The target was a DUF3168 domain-containing protein from Sphingomonas, or possibly a single domain of it, and the binder was an 82-residue minibinder.

Target sequence: MILADLVEAARGAVFVAIAAGLEGLNAVALDHVPQDQPGNFVQLDDLDWSNEGGKQDPELRITIDVVTIYRGQDRAELLGIMHANERALVDAPIVADDVAITGVSLVGGSASGAGPDGLTYAGLQTFELFAEPA

Starting binder: SEEEEKKLAVILRIVKLLPHLARLYGKEDNEETMAELFEVFFPPDNEDVYFYNGDDYIDYNEDRPSLEEILKAYRKYKKEKQ

Backbone model:
Amino acid sequence: MILADLVEAARGAVFVAIAAGLEGLNAVALDHVPQDQPGNFVQLDDLDWSNEGGKQDPELRITIDVVTIYRGQDRAELLGIMHANERALVDAPIVADDVAITGVSLVGGSASGAGPDGLTYAGLQTFELFAEPA
Amino acid sequence: SEEEEKKLAVILRIVKLLPHLARLYGKEDNEETMAELFEVFFPPDNEDVYFYNGDDYIDYNEDRPSLEEILKAYRKYKKEKQ
């Protein structure tokens, strides 16, 4: 398996986990966000990776930024969506057929104040994980 | 130092968010827009702005980055993303 395939498998597994973790919340997970996307959403940004394993036994250290956009009157809801992201990635195993993901941790996070309309808030969380072929 | 690492973490988490906000408002990804969005979304003395790194809360209001620091980090970040 080439390393690019392993990276894409890990990104896909993370996306599926985030989307499942948002079930029942007022937010959707999106891979591509149109300019006029309404409502609340969670987007995976680009990821960084390095192979910390061997050539025949790869193990990627991956860093993923997760962006949350919230529009509404209850800023605590932004934090609730961000906590759901953390629970989905850190507090439960990420299960996928073609990649083994371990060592998931939340490196840090941030939340903004209100935007110009007084209703738009953004959050960012940085996660680290390790991936190897399953 | 620990203090410098905390300040860098705040700067990076602001810089990484601003292009997403620019796209949301249909604005260009440039220094003028980054400056505008920084002042609106990350104003001084704001109780909603919130940062943490690992187990540590970062006191944004005591350690708010200057606009110059934000724009310098933005230029570096934008070059690395190319």

The site comprised a face of the target's strands, including V67, A122 and L124, an exposed strand edge from V107 to A111, and the loop that follows it. Acidic D45, D46 and D65 lay to one side, with R75 on a nearby helix. All structures and binding effects described here were inferred by computation, and none was measured.

## Variant 1: position 16

Under the mutation K to Y at position 16, the predicted interface became neither stronger nor weaker. In the binder's first helix, K16 had formed a salt bridge with target D65, whereas tyrosine only grazed that area. The bridge appeared dispensable, and the starting design remained the incumbent.

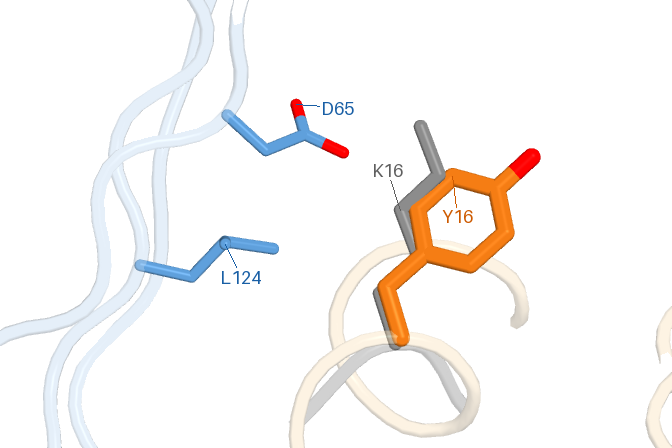
K to Y at position 16 beside target D65 and L124, with the old side chain gray, the new one orange and target residues blue. Only one of the repeated predictions is pictured each time, with dashes for its possible hydrogen bonds; the discussion ignores those that don't recur across predictions.

## Variant 2: position 42

The computed effect of F to H at position 42 on affinity was severely detrimental. This binder loop residue had rested against target S112, but histidine found no stable contact, and neighbouring binder F41 lost its backbone hydrogen bond to target G113. A smaller, more polar ring may have supported the loop poorly. The mutation was discarded.

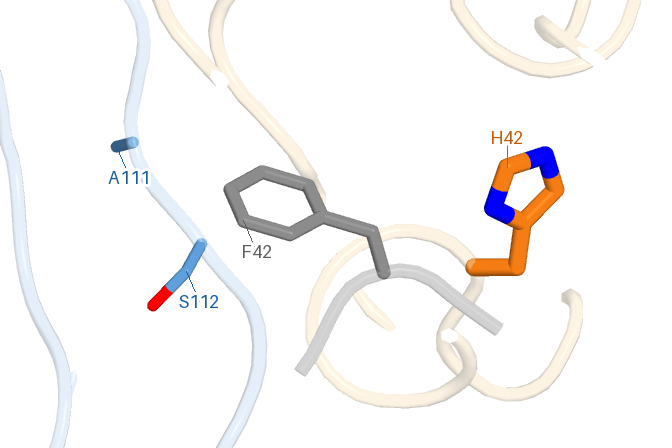
F to H at position 42, with target A111 and S112.

## Variant 3: position 50

Against the incumbent, Y to N at position 50 was predicted to leave binding essentially unchanged. Both residues, in the binder's strand, hydrogen-bonded to target A111 backbone to backbone, an interaction that requires no aromatic ring. Tyrosine was retained.

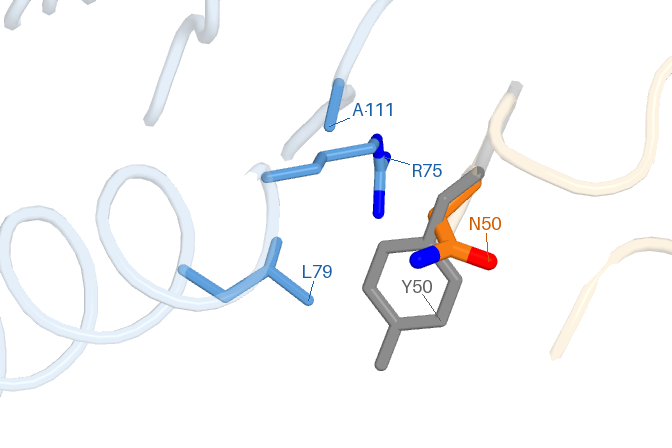
Y to N at position 50, with target R75, L79 and A111.

## Variant 4: position 13

With R to V at position 13, modelled engagement with the target remained steady. Valine, in the first helix, still touched target S110 and L124, though it no longer reached G108 and G109. A short nonpolar group seemed sufficient but no better, so arginine stayed.

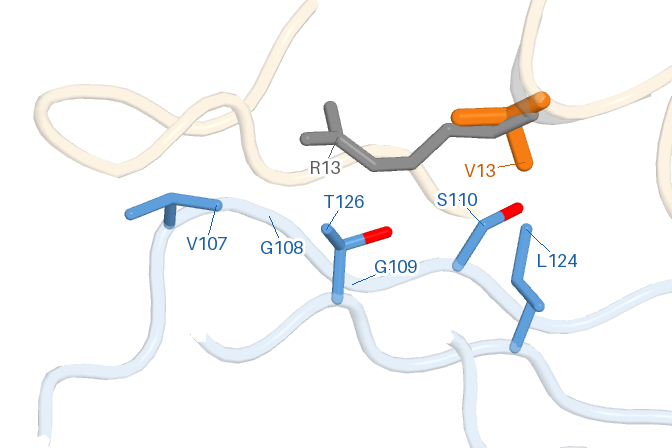
R to V at position 13, with target V107 to S110, L124 and T126.

## Variant 5: position 20

Changing H to R at position 20 left predicted binding largely untouched. From the first helix, histidine had hydrogen-bonded to target Q43 and D45 and lain against V67. Arginine exchanged this arrangement for a salt bridge with D45, apparently an even trade, and was not adopted.

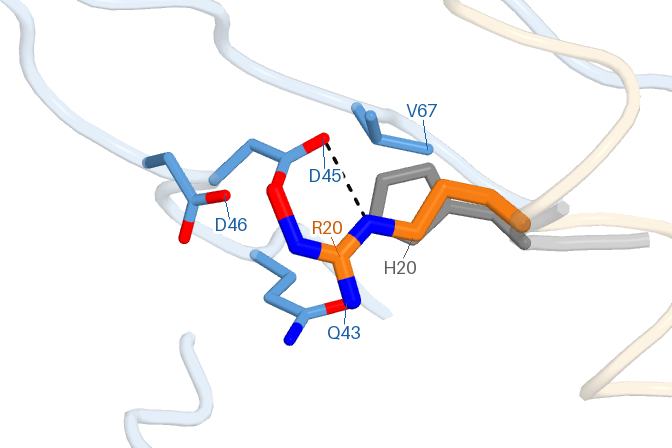
H to R at position 20, with target Q43, D45, D46 and V67.

## Variant 6: position 20

Under H to E at position 20, the modelled interface held about the same strength. Glutamate preserved the hydrogen bond to target Q43 but brought a negative charge close to D45. Tolerance of either charge suggested that electrostatics mattered little here. Histidine was kept.

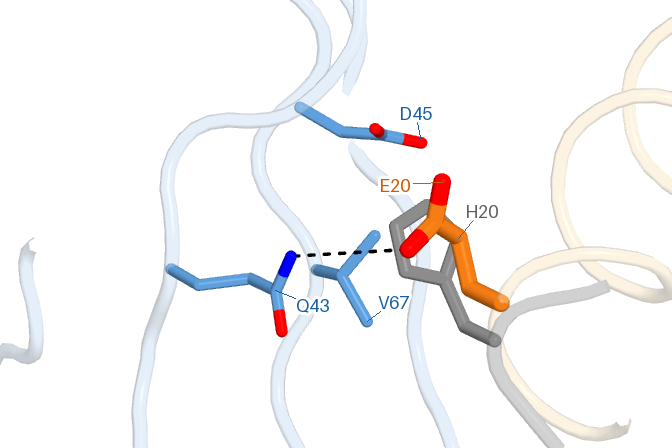
H to E at position 20, with target Q43, D45 and V67.

## Variant 7: position 81

No effect on affinity was expected from K to T at position 81. Threonine, near the end of the binder's third helix, lost the lysine's salt bridge to target D46 and replaced it with nothing lasting. Exposed ion pairs often contribute little because water competes for them, which may have applied here. The incumbent stood.

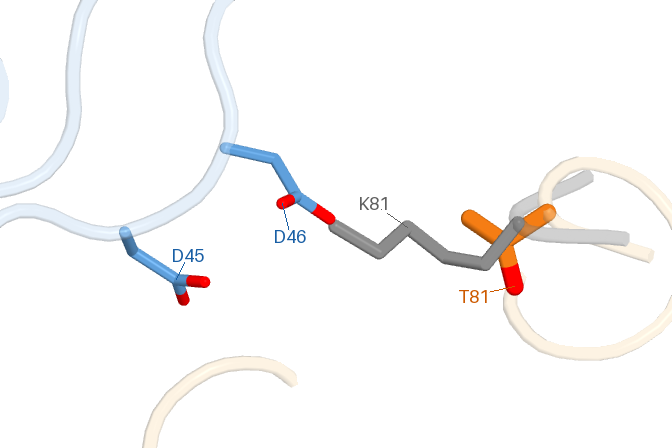
K to T at position 81, with target D45 and D46.

## Variant 8: position 52

Relative to the incumbent, Y to S at position 52 was predicted to give a better binder. Tyrosine, in the binder's strand, had covered target L106, G108 and G109. Serine gave up that coverage, kept the backbone pairing with G109 and added a side-chain hydrogen bond to the same backbone, which binder R13 now also bonded. A small hydroxyl group plausibly suited this exposed strand edge better than a bulky ring. The variant became the incumbent.

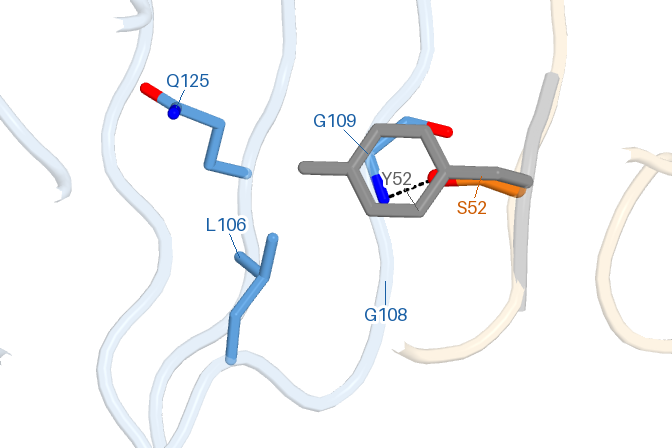
Y to S at position 52, with target L106, G108, G109 and Q125.

## Variant 9: position 24

With L to A at position 24, computed engagement with the target intensified. Leucine, late in the first helix, had leaned on target F41 and I69, whereas alanine hydrogen-bonded through its backbone to target R71. Binder R23 also settled against target V33 and Q35, and binder K16 gained a salt bridge to target D46. Removing bulk may have let the helix seat more favorably. This mutation was carried forward alongside S52.

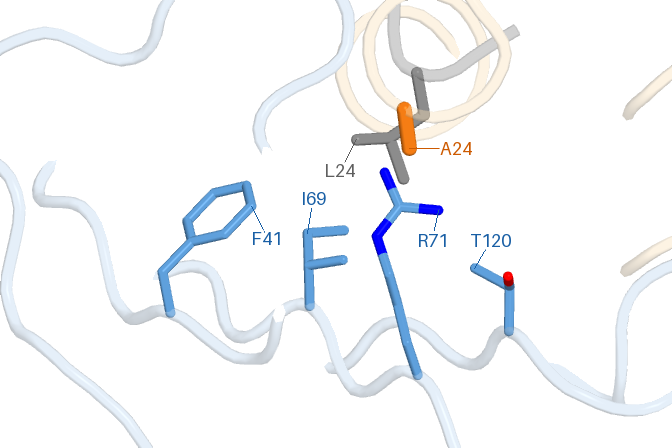
L to A at position 24, with target F41, I69, R71 and T120.

## Variant 10: position 40

Replacing V with E at position 40 neither improved nor compromised predicted binding. Valine, in the binder's second helix, had touched target G115 and P116, and glutamate retained only P116. The charge was presumably accommodated by pointing toward solvent. Valine remained.

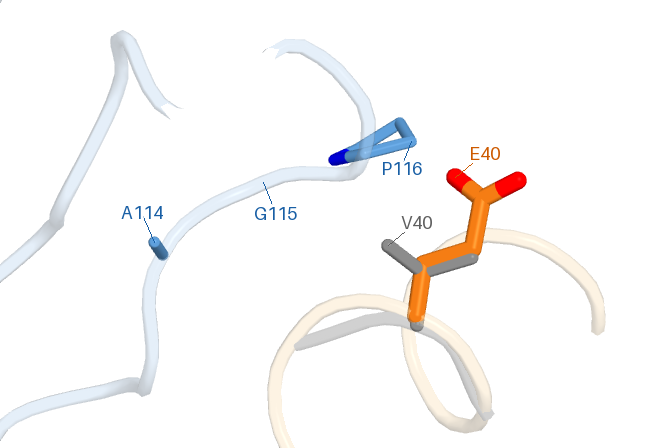
V to E at position 40, with target A114, G115 and P116.

## Variant 11: position 50

Under Y to Q at position 50, the interface was predicted to keep its strength. In the incumbent, the ring lay along target G109 to A111; glutamine instead hydrogen-bonded to target R75. As with asparagine, the backbone pairing with A111 survived and was probably what mattered. The mutation was not kept.

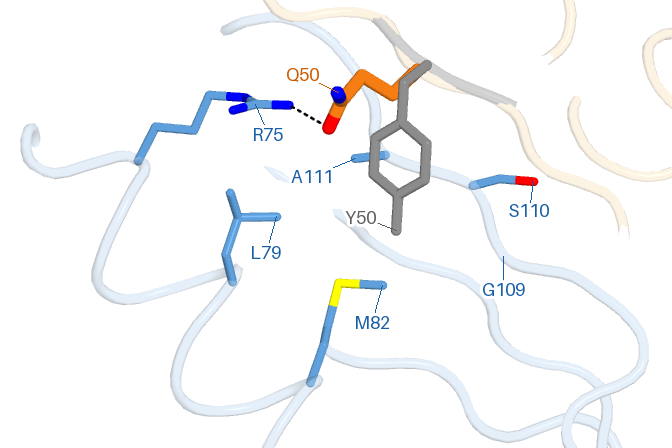
Y to Q at position 50, with target R75, L79, M82 and G109 to A111.

## Variant 12: position 41

The modelled effect of F to Y at position 41 on affinity was negligible. Tyrosine, in the second helix, lost contact with target P116 but preserved those with S112, A114, G115 and T120, along with the backbone bond to G113. The added hydroxyl brought no evident benefit, and phenylalanine stayed.

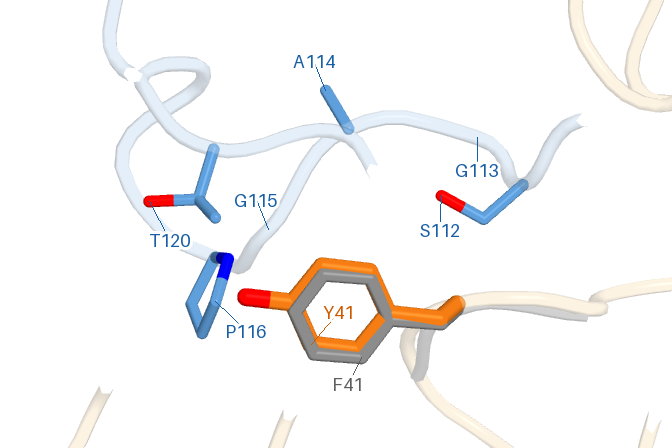
F to Y at position 41, with target S112 to P116 and T120.

## Variant 13: position 26

Against the incumbent, G to E at position 26 yielded a binder predicted to be equivalent. Glycine, in the loop after the first helix, had made a backbone hydrogen bond to target D36, while glutamate merely brushed Q35 and D36. That bond seemed peripheral, and the incumbent was unchanged.

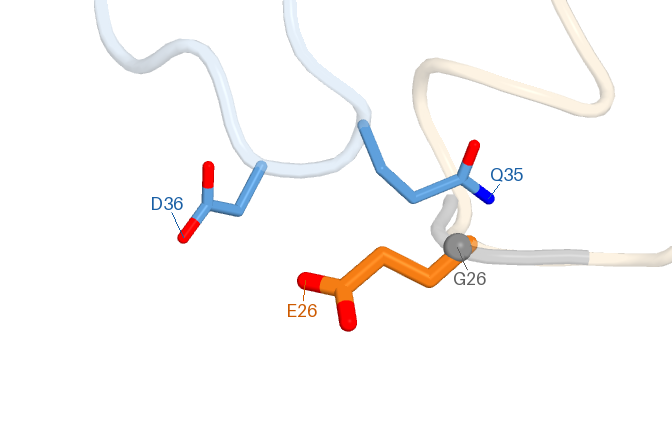
G to E at position 26, with target Q35 and D36.

## Variant 14: position 81

With K to R at position 81, engagement was expected to hold steady. Lysine now bridged target D45 and D46, and arginine shifted to target D46 and D48. Like threonine earlier, it suggested that these ion pairs counted for little. Lysine was retained.

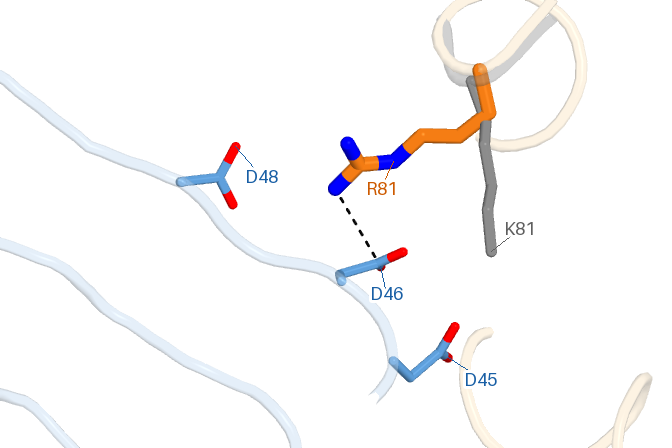
K to R at position 81, with target D45, D46 and D48.

## Variant 15: position 17

Mutating L to Y at position 17 badly compromised predicted binding. Leucine, midway along the first helix, had nestled against target V67, A122, G123 and L124. Tyrosine left V67 and hydrogen-bonded to target S110, A111 and L124, while binder K16 and K81 lost salt bridges to target D46 and D45, respectively. Despite its new bonds, the ring was probably too large and polar for this mostly nonpolar patch. The variant was rejected.

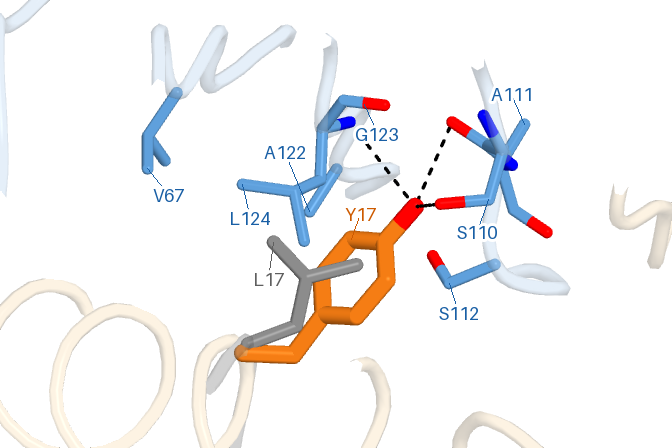
L to Y at position 17, with target V67, S110 to S112 and A122 to L124.

## Variant 16: position 23

Under R to H at position 23, the computed interface was about as strong as before. Arginine, in the first helix, had contacted target V33, Q35, D36 and Q43. Histidine made its own hydrogen bonds along V33 to Q35, so this loop appeared to accept different polar partners. Arginine was kept.

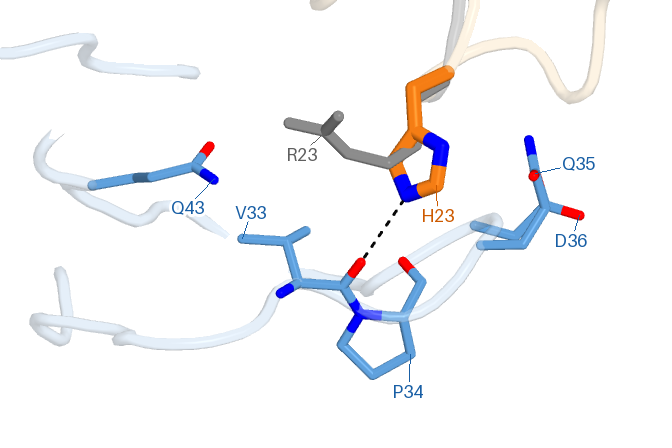
R to H at position 23, with target V33 to D36 and Q43.

## Variant 17: position 42

The predicted effect of F to Q at position 42 on affinity was strongly detrimental. Like histidine, glutamine lost the contact with target S112. Binder L17 also left target V67, and binder Y25 lost its hydrogen bond to target T120. So small a direct contact hardly explained either result; phenylalanine may also have held the binder's own fold in place. It was retained.

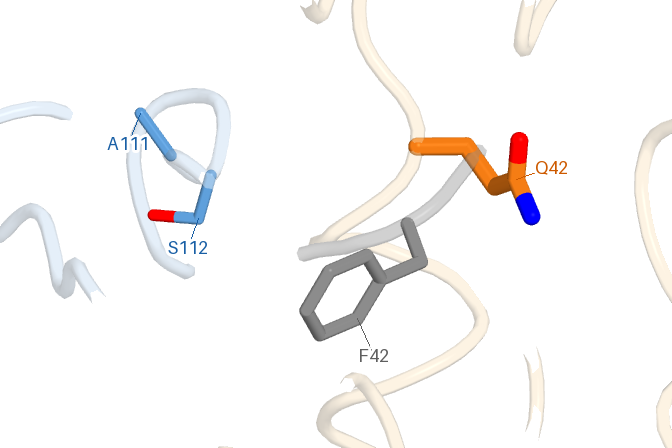
F to Q at position 42, with target A111 and S112.

## Variant 18: position 25

Compared with the incumbent, Y to W at position 25 left predicted binding about level. Tyrosine, at the end of the first helix, had hydrogen-bonded to target D117 and T120, whereas tryptophan touched only P116. Those bonds seemed inessential with another aromatic ring in place. Tyrosine stayed.

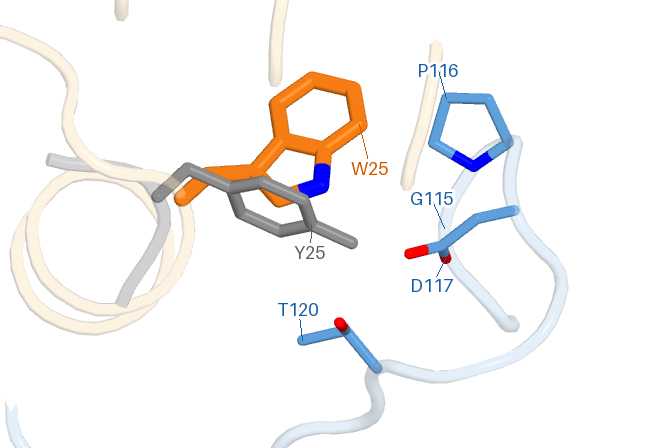
Y to W at position 25, with target G115 to D117 and T120.

## Variant 19: position 41

With F to N at position 41, modelled engagement remained much the same. Asparagine surrendered the ring's broad contact with the target loop but kept the backbone pairing with G113 and added a side-chain bond to that backbone. This may have compensated, as may a new contact between binder L37 and target P116. The incumbent was retained.

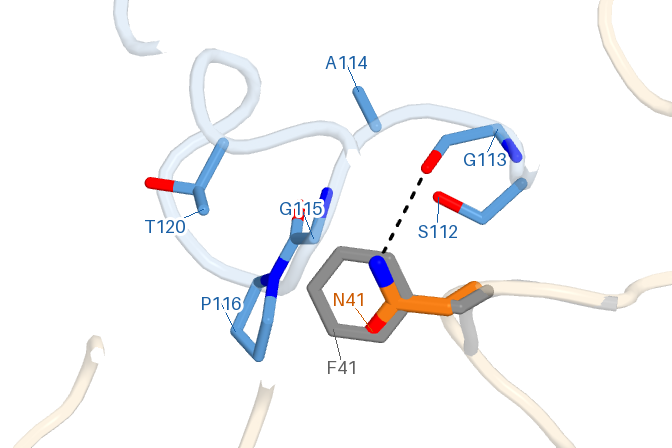
F to N at position 41, with target S112 to P116 and T120.

## The resulting design

The best design combined Y to S at position 52 with L to A at position 24. It was predicted to bind far better than the starting design, with a confidently modelled interface.

Final binder: SEEEEKKLAVILRIVKLLPHLARAYGKEDNEETMAELFEVFFPPDNEDVYFSNGDDYIDYNEDRPSLEEILKAYRKYKKEKQ

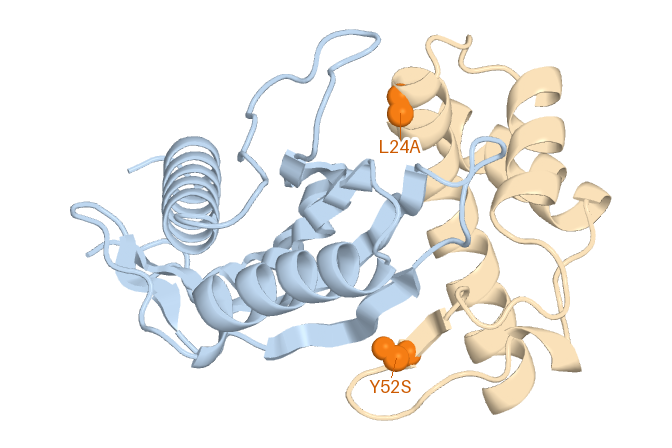
The whole final complex, with the target pale blue, the binder pale orange and side chains that differ from the start as orange spheres.

The predictions favored a binder anchored by L17, a compact aliphatic residue against target V67, A122 and L124, and by F42, a nonpolar ring beside target S112. They also favored small side chains at binder positions 52 and 24: serine bonding to the target's strand edge at G109, and alanine near target R71. Backbone pairing from binder positions 41, 50 and 52 to target G113, A111 and G109 persisted through every substitution at those positions and appeared worth preserving.

Binder positions 13, 16, 20, 23, 25, 26, 40, 41, 50 and 81 tolerated the replacements tried, and adjusting charge against the target's acidic patch brought no predicted gain. The features to avoid, on this computed evidence, were a bulky polar ring at position 17, polar replacements at position 42, and a return to the larger side chains at positions 24 and 52.